Binding a Basic Surface on Ribosomal Protein bS16

A surface that mixes positive charges with exposed nonpolar groups poses a problem of balance. Arginine and lysine can pair with carboxylates, but the partners must shed water to do so, while aromatic rings and methionine call for a close fit of shape. The site studied here, on the bacterial small ribosomal subunit protein bS16, presented both kinds of chemistry across its strands and loops.

Target sequence: MATVIRLTRMGRKKKPFYRIVVTDSRKRRDGGWIESIGFYNPLANPVVVKFDAERLSYWKGVGAKMSERVEKLTK

Starting minibinder, 81 residues: QEPKSIEEEFEEFRAENQGKYPGPKEEFYKDFAQWYLQSELGGILSPEVYAEAEEIYSQNFKTEEEAKAAFREIEELIRAQ

The predicted pose of the binder on its target:
Amino acid sequence: MATVIRLTRMGRKKKPFYRIVVTDSRKRRDGGWIESIGFYNPLANPVVVKFDAERLSYWKGVGAKMSERVEKLTK
Amino acid sequence: QEPKSIEEEFEEFRAENQGKYPGPKEEFYKDFAQWYLQSELGGILSPEVYAEAEEIYSQNFKTEEEAKAAFREIEELIRAQ
Repeated sequence: MATVIRLTRMGRKKKPFYRIVVTDSRKRRDGGWIESIGFYNPLANPVVVKFDAERLSYWKGVGAKMSERVEKLTK
Repeated sequence: QEPKSIEEEFEEFRAENQGKYPGPKEEFYKDFAQWYLQSELGGILSPEVYAEAEEIYSQNFKTEEEAKAAFREIEELIRAQ
């Protein structure tokens, strides 16, 4: 399975917001994500990281790879 | 003294993001509301107002007009705070 868990950036200039998404690494187009499992807002005070641990565990269990940033945010 | 309305903020957010948004359109409106409430209003809203606003934007919107109506409802809650 060529599935990855990564951040996708949105928000506005100088005010980024990220979703933690599961996507197919072979379809790196604007075709969408498979599932959104959380979000990360680095400009919130305090910083907000929220994700569904059960969905994360499921995707890891089926072999999805996490980007370095997602690994750090979900430790 | 009159800050940008939530609807005006949405139009600017949309202009920067919608053409490259990888998710379903319905989720886009929720993403805006969540971003706005956390980034622009973070720390300003009472927990009760935030929770009520979250209930409003967590609903599914079929059209932009429905989403904008929800944004106006959220704005009324914020102003009542």

All structures and binding changes described here came from a computational model assessing predicted interfaces, and none was measured.

At the start, helix 1 of the binder lay against the target loop bearing R12, a connecting loop met target W33, and helix 2 crossed target F17, R19 and F39. A script chose the edits and applied them to the best design so far, called the current lead.

Variant 1. Binding to the target was assessed for P22G+Q34L+S39E, and the variant was predicted to bind less strongly than the starting design. Binder P22 had rested on target G32 and W33, Q34 had covered target F17 and F39, and S39 had hydrogen-bonded to target N41. The variant could not be placed reliably on the target, so the loss could not be traced to one edit.

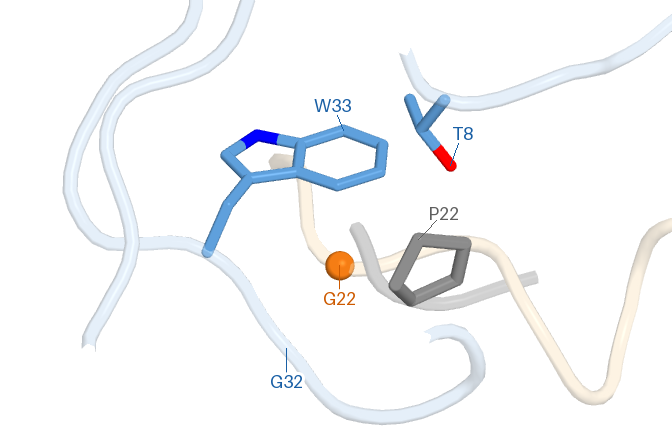
P22G is shown near target T8, G32 and W33, with the old side chain in gray, the new residue in orange and the target residues in blue. Each close-up shows one of several predicted models, with close polar atoms joined by dashes; the text counts only contacts that most of the models share.

Variant 2. Modeling suggested that, upon E16F+P22D+G23S+D31L, the binder lost affinity. The edits altered the loop beside target W33 and removed the carboxylates that had paired binder E16 with target R12 and binder D31 with target R19. Lost charge pairing was a reasonable explanation, although no dependable bound structure emerged to support it.

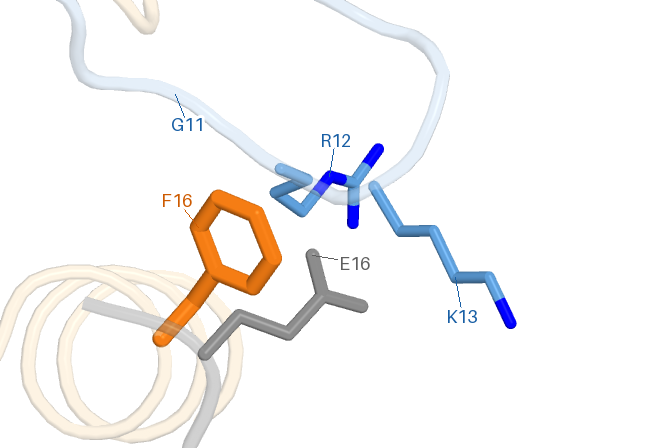
E16F is shown with target G11, R12 and K13.

Variant 3. After P22G+Q38L, the modeled interface was plausibly less stable. Leucine could not reproduce the hydrogen bond from binder Q38 to target N41, and glycine lacked the ring that had leaned on target G32 and W33. The binding geometry was uncertain, and the two effects could not be separated.

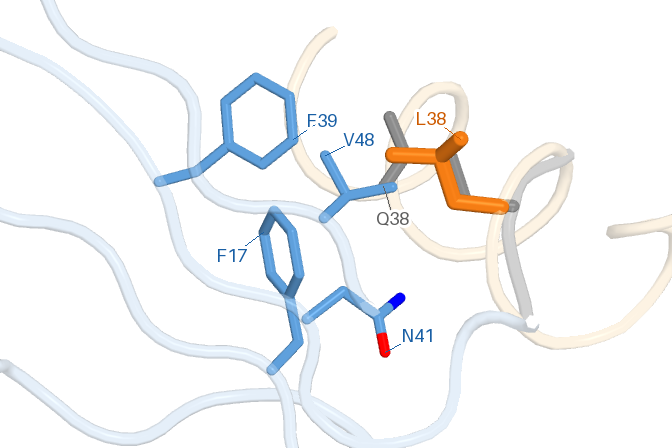
Q38L is shown with target F17, F39, N41 and V48.

Variant 4. For E9A+F13Y+N17S+D31Q, the predicted effect on binding was unfavorable. Binder E9 and D31 had formed salt bridges with target R12 and R19, respectively. Binder F13 had lain against target G11 and R12, and N17 had hydrogen-bonded to the target backbone at G11. Neutralizing the acids or shortening the asparagine may have been costly, but the new contacts remained unresolved.

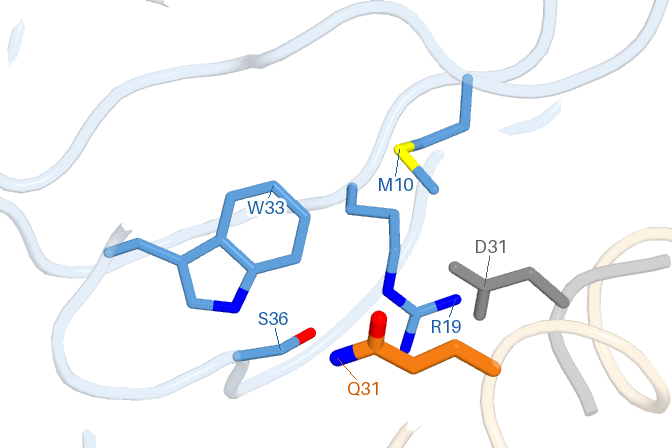
D31Q is shown with target M10, R19, W33 and S36.

Variant 5. With E16R+E27P+D31R, computed affinity declined from that of the current lead. All three edits removed acids paired with target R12 or R19. No trustworthy complex was obtained, but the incoming arginines could have repelled those of the target, and proline could have disturbed helix 2.

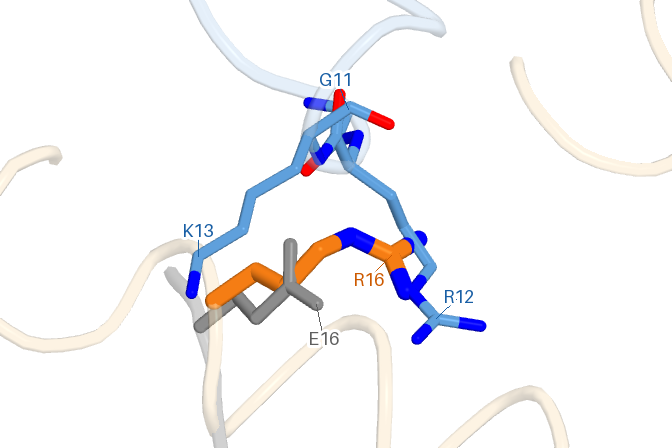
E16R is shown with target G11, R12 and K13, with the variant superimposed on the earlier design.

Variant 6. The A33F+G42A+A80S variant was compared with the current lead, and its predicted binding was judged worse. None of these binder positions had been in steady contact with the target, and the variant had no well-defined placement. The contacts did not explain the result.

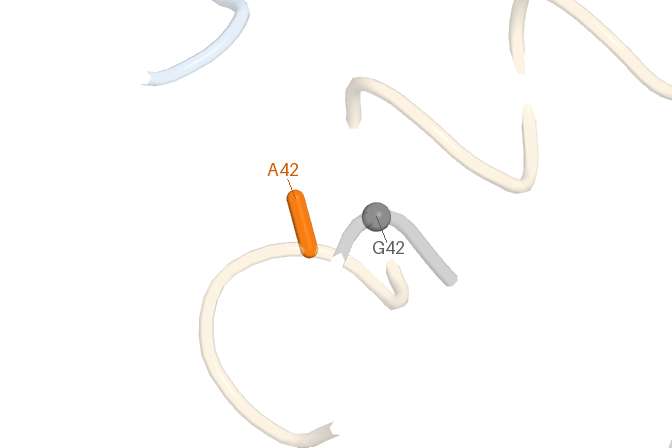
G42A is shown, with no target residue near enough to draw.

Variant 7. The P22V+E40W variant was predicted to bind less strongly than the current lead, which remained the starting design. Binder E40 had lain along target K15 and paired with its charge, while P22 had met target G32 and W33. Either replacement may have fitted poorly, though the modeled arrangement was too uncertain to tell.

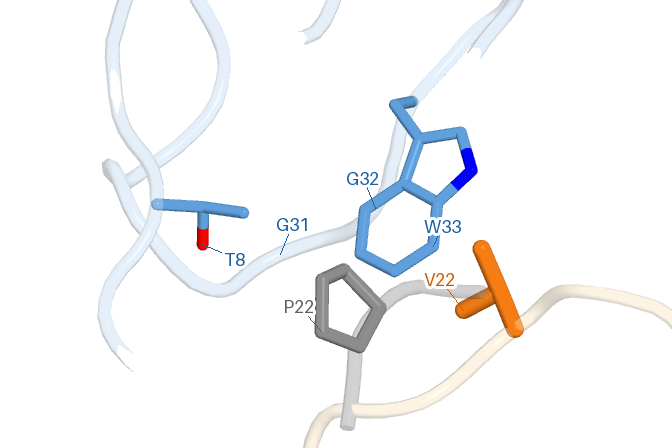
P22V is shown with target T8, G31, G32 and W33.

Variant 8. Modeling suggested that, upon P22G+E27M+E40I, the binder gained affinity, and this variant became the current lead. Binder M27 and I40 packed against target R19 and K15, respectively, where the glutamates had formed salt bridges. Arginine and lysine have hydrocarbon stems, which may explain why nonpolar partners suited them. Binder G22 only grazed target G31, G32 and W33. Elsewhere, binder K20 gained a hydrogen bond to the backbone of target R9, the S39 backbone gained one to target K15, and D31 reached target F17. Binder E16 lost its bond to the backbone of target K13, and P24 and D31 stopped packing against target W33 and R19, respectively. P22G had also appeared in variants 1 and 3, so the gain could be assigned only to the combination.

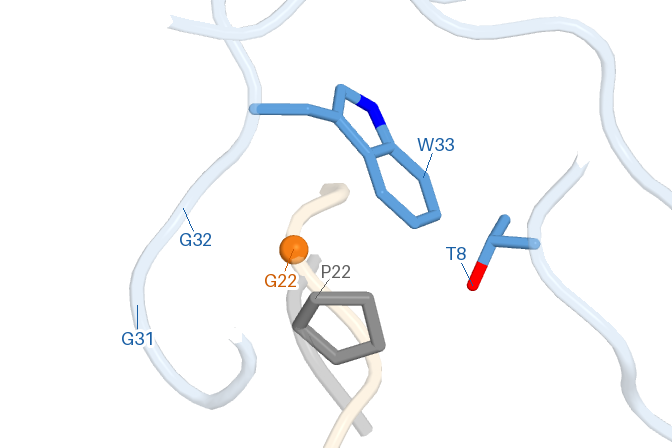
P22G is shown with target T8, G31, G32 and W33.

Variant 9. After K20D+Q34L, the modeled interface was plausibly more stable, and both edits were kept. Binder L34 covered target F17 and F39 as glutamine had, probably offering these rings a better nonpolar match, although Q34L had not been enough for a gain in variant 1. Binder D20 gave up the lysine's bond to target R9 and merely brushed target R29 and D30. Binder M27 and D31 gained packing with target W33 and R19, respectively, while the S39 backbone lost its bond to target K15.

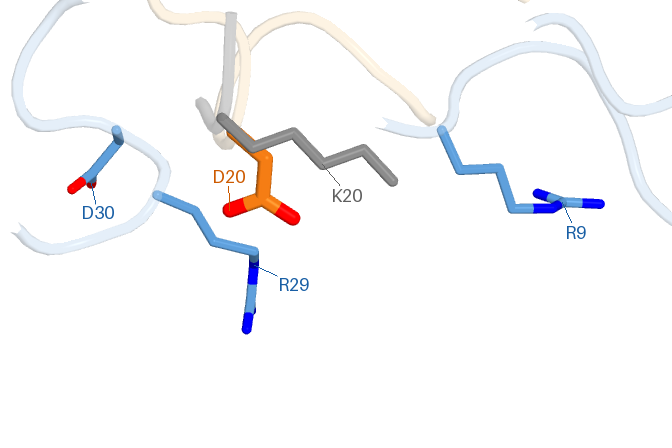
K20D is shown with target R9, R29 and D30.

Variant 10. For S39T+G42P+G43S+I74V, the predicted effect on binding was favorable, and all four edits were carried forward. Binder T39 preserved the hydrogen bond to target N41 and added packing against target K15, consistent with threonine offering a methyl group beside its hydroxyl. Binder M27 no longer rested on target W33. The other edited residues made no lasting target contact, but replacing two glycines may have stiffened the binder, so S39T could not take sole credit.

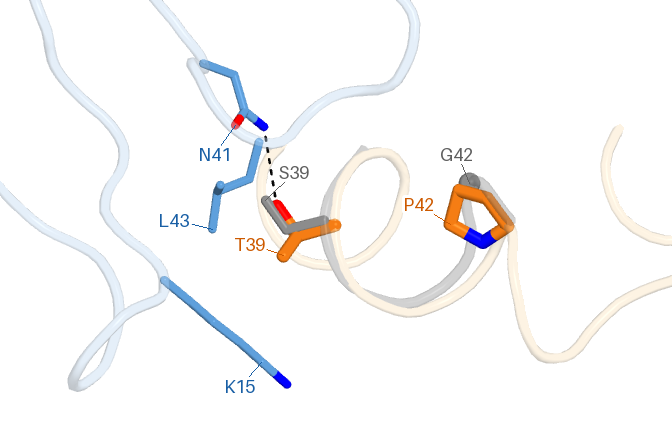
S39T and G42P are shown with target K15, N41 and L43.

Variant 11. With G19A+D20S+A80S, computed affinity showed no real departure from that of the current lead, which stayed in place. Binder positions 19 and 80 had no steady target contact before or after. Binder D20 had skimmed target W33, and S20 touched target R29 and W33 just as lightly, in keeping with a peripheral position.

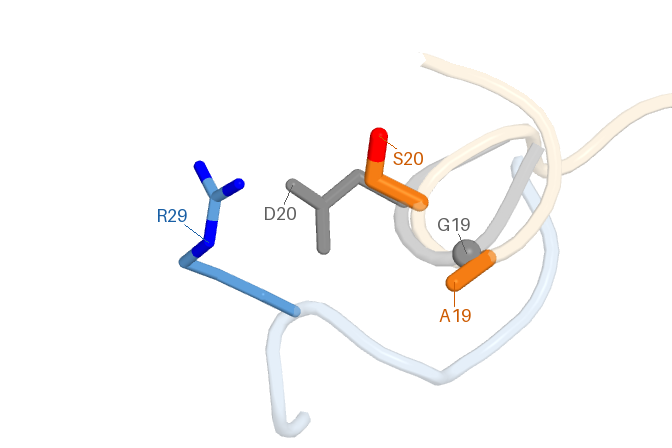
D20S and G19A are shown with target R29.

Variant 12. The G19A+E55R variant was compared with the current lead, and its predicted binding was judged about equivalent, so neither edit was kept. Binder A19 made a glancing new contact with target D30, while position 55 stayed out of the interface. A salt bridge appeared between binder D20 and target R29 without evident benefit, perhaps because water competes well for charges at the rim of an interface.

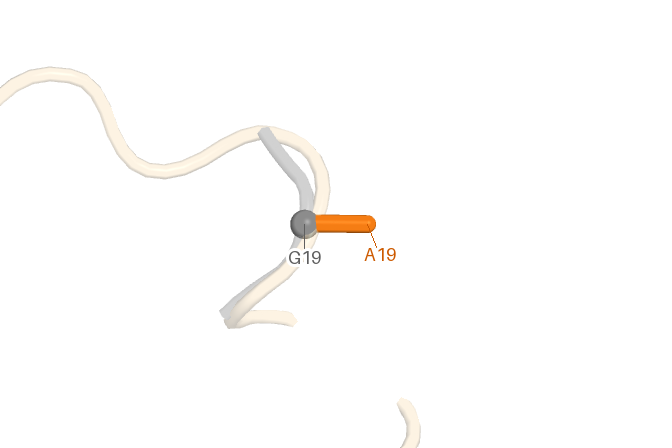
G19A is shown, with no target residue within drawing range.

Variant 13. The E16K+D31V variant was predicted to bind far less strongly than the current lead. Binder E16 had paired with target R12, and D31 had paired with target R19 while fitting against target M10 and F17. No reliable bound arrangement was found. The likely cause was the reversal of one charge and the removal of another, both opposite arginines.

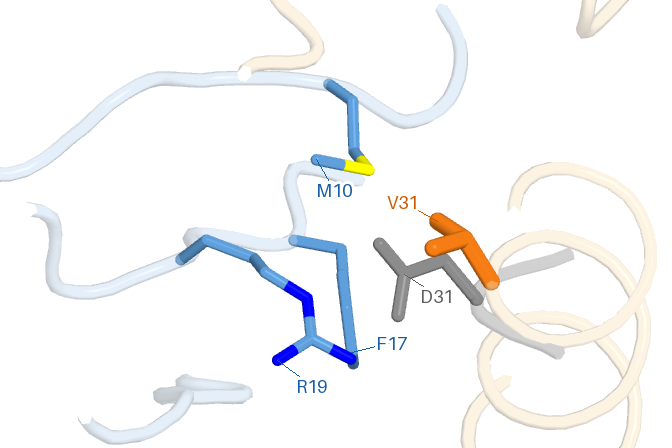
D31V is shown with target M10, F17 and R19, with the variant superimposed on the earlier design.

Variant 14. Modeling suggested that, upon E2P+D20S+A67L, the binder gained affinity, and the variant became the current lead. Binder positions 2 and 67 had no persistent target contact in either form, and S20 brushed target W33 as aspartate had. Binder E12 regained packing against target R12, but the edited residues' own contacts offered no explanation, and D20S had been part of the neutral variant 11.

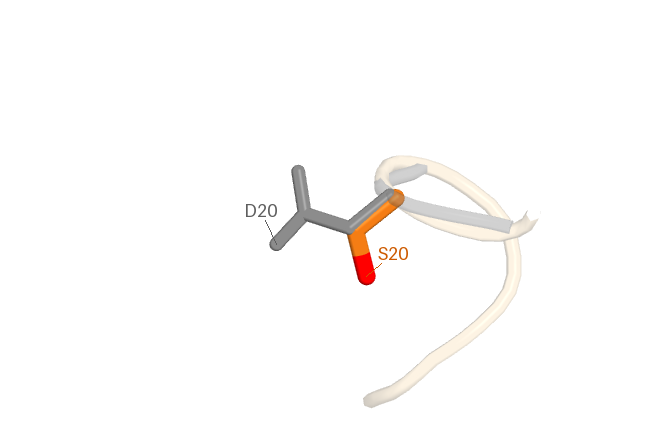
D20S is shown, with no target residue close enough to include.

Variant 15. After E12Q+L34W, the modeled interface was plausibly less stable, and the edits were discarded. Binder Q12 still lay against target R12, but a hydrogen bond replaced the salt bridge. Binder W34 lost leucine's contact with target F17 and F39, and T39 lost its hydrogen bond to target N41. Tryptophan may have been too bulky there, although the missing charge could also have contributed.

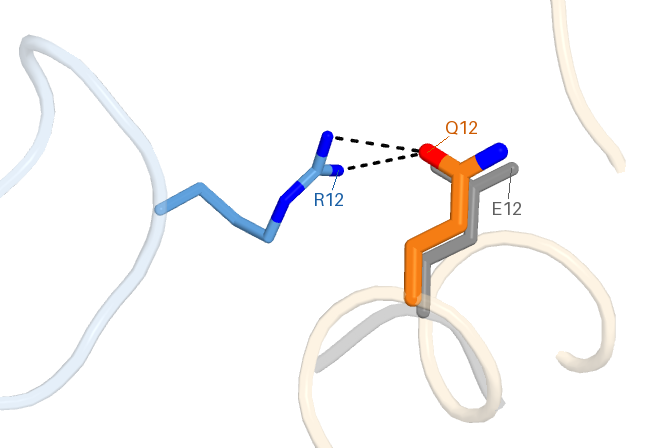
E12Q is shown with target R12.

Variant 16. For E16I+G22E+G23Y, the predicted effect on binding was strongly unfavorable. Binder I16 touched target R12 but could not pair with its charge, and binder E12 and F13 lost their packing on that arginine, with F13 also leaving target M10. In the current lead, binder G22 formed a backbone-to-backbone hydrogen bond with target W33, a residue that E22 scarcely reached. New packing of binder Y23 on target M10 and W33 apparently could not repay these losses.

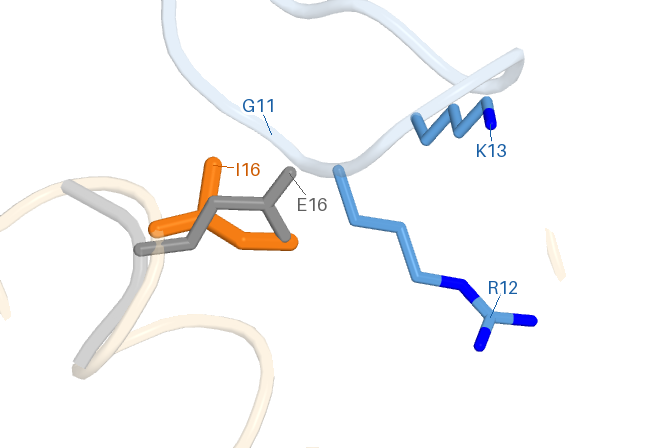
E16I is shown with target G11, R12 and K13.

Variant 17. With E16R+N17T+L34M, computed affinity declined steeply from that of the current lead. Binder R16 hydrogen-bonded to the backbone of target M10 but brought a positive charge close to target R12. Binder T17 lacked asparagine's bond to the backbone of target G11, and M34 covered target F39 but no longer F17. Binder E12 and F13 also lost packing on target R12. New contacts from binder M27, D31 and Q38 to target E35, S36 and F17, respectively, seemingly did not offset the loosening of helix 1.

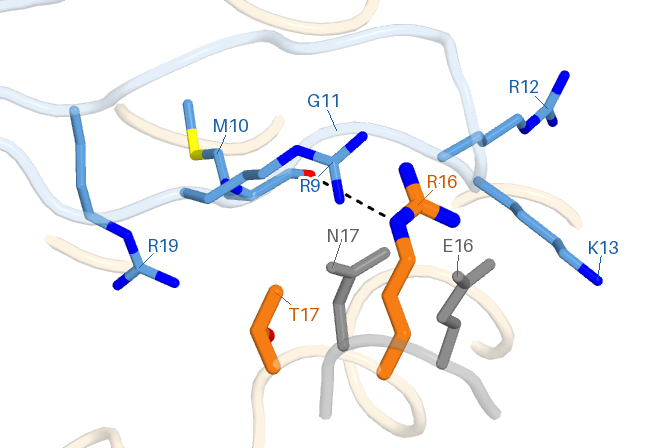
E16R and N17T are shown with target R9, M10, G11, R12, K13 and R19.

The best design overall was variant 14, which accumulated E2P+K20S+P22G+E27M+Q34L+S39T+E40I+G42P+G43S+A67L+I74V. It was predicted to bind far better than the starting design, and its interface was modeled with confidence.

Final sequence: QPPKSIEEEFEEFRAENQGSYGGPKEMFYKDFALWYLQTILPSILSPEVYAEAEEIYSQNFKTEEELKAAFREVEELIRAQ

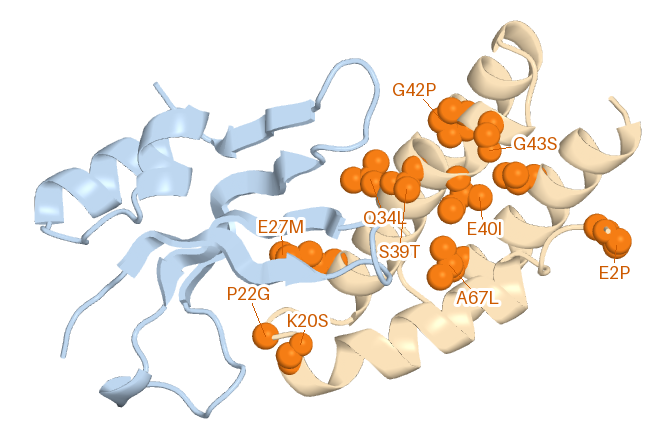
The whole final complex is shown with the target in pale blue, the binder in pale orange and the side chains that differ from the start as orange spheres.

For this target, the predictions favored acids at binder positions 9, 12 and 16 around target R12, and aspartate at 31 against target R19. Every variant that replaced one of these fared worse, though always alongside other edits. Binder F13, Y21 and W35 supplied aromatic packing across target M10, R12, F17 and W33, while binder N17, G22 and W35 hydrogen-bonded to the target backbone. Binder Y21 and W35 were never varied, so their importance rested on contacts alone.

Along helix 2, the favored combinations placed moderately sized nonpolar side chains at 27 and 40, against target R19 and K15, and leucine at 34, over target F17 and F39. Glutamine at 38 and threonine at 39 provided hydrogen bonds to target N41. The predictions argued against a positive or nonpolar residue at binder position 16, against removing the acid at 31 and, more tentatively, against tryptophan at 34 or 40. They favored trading some salt bridges for packing, in designs where target R12 and R19 both kept an acidic partner.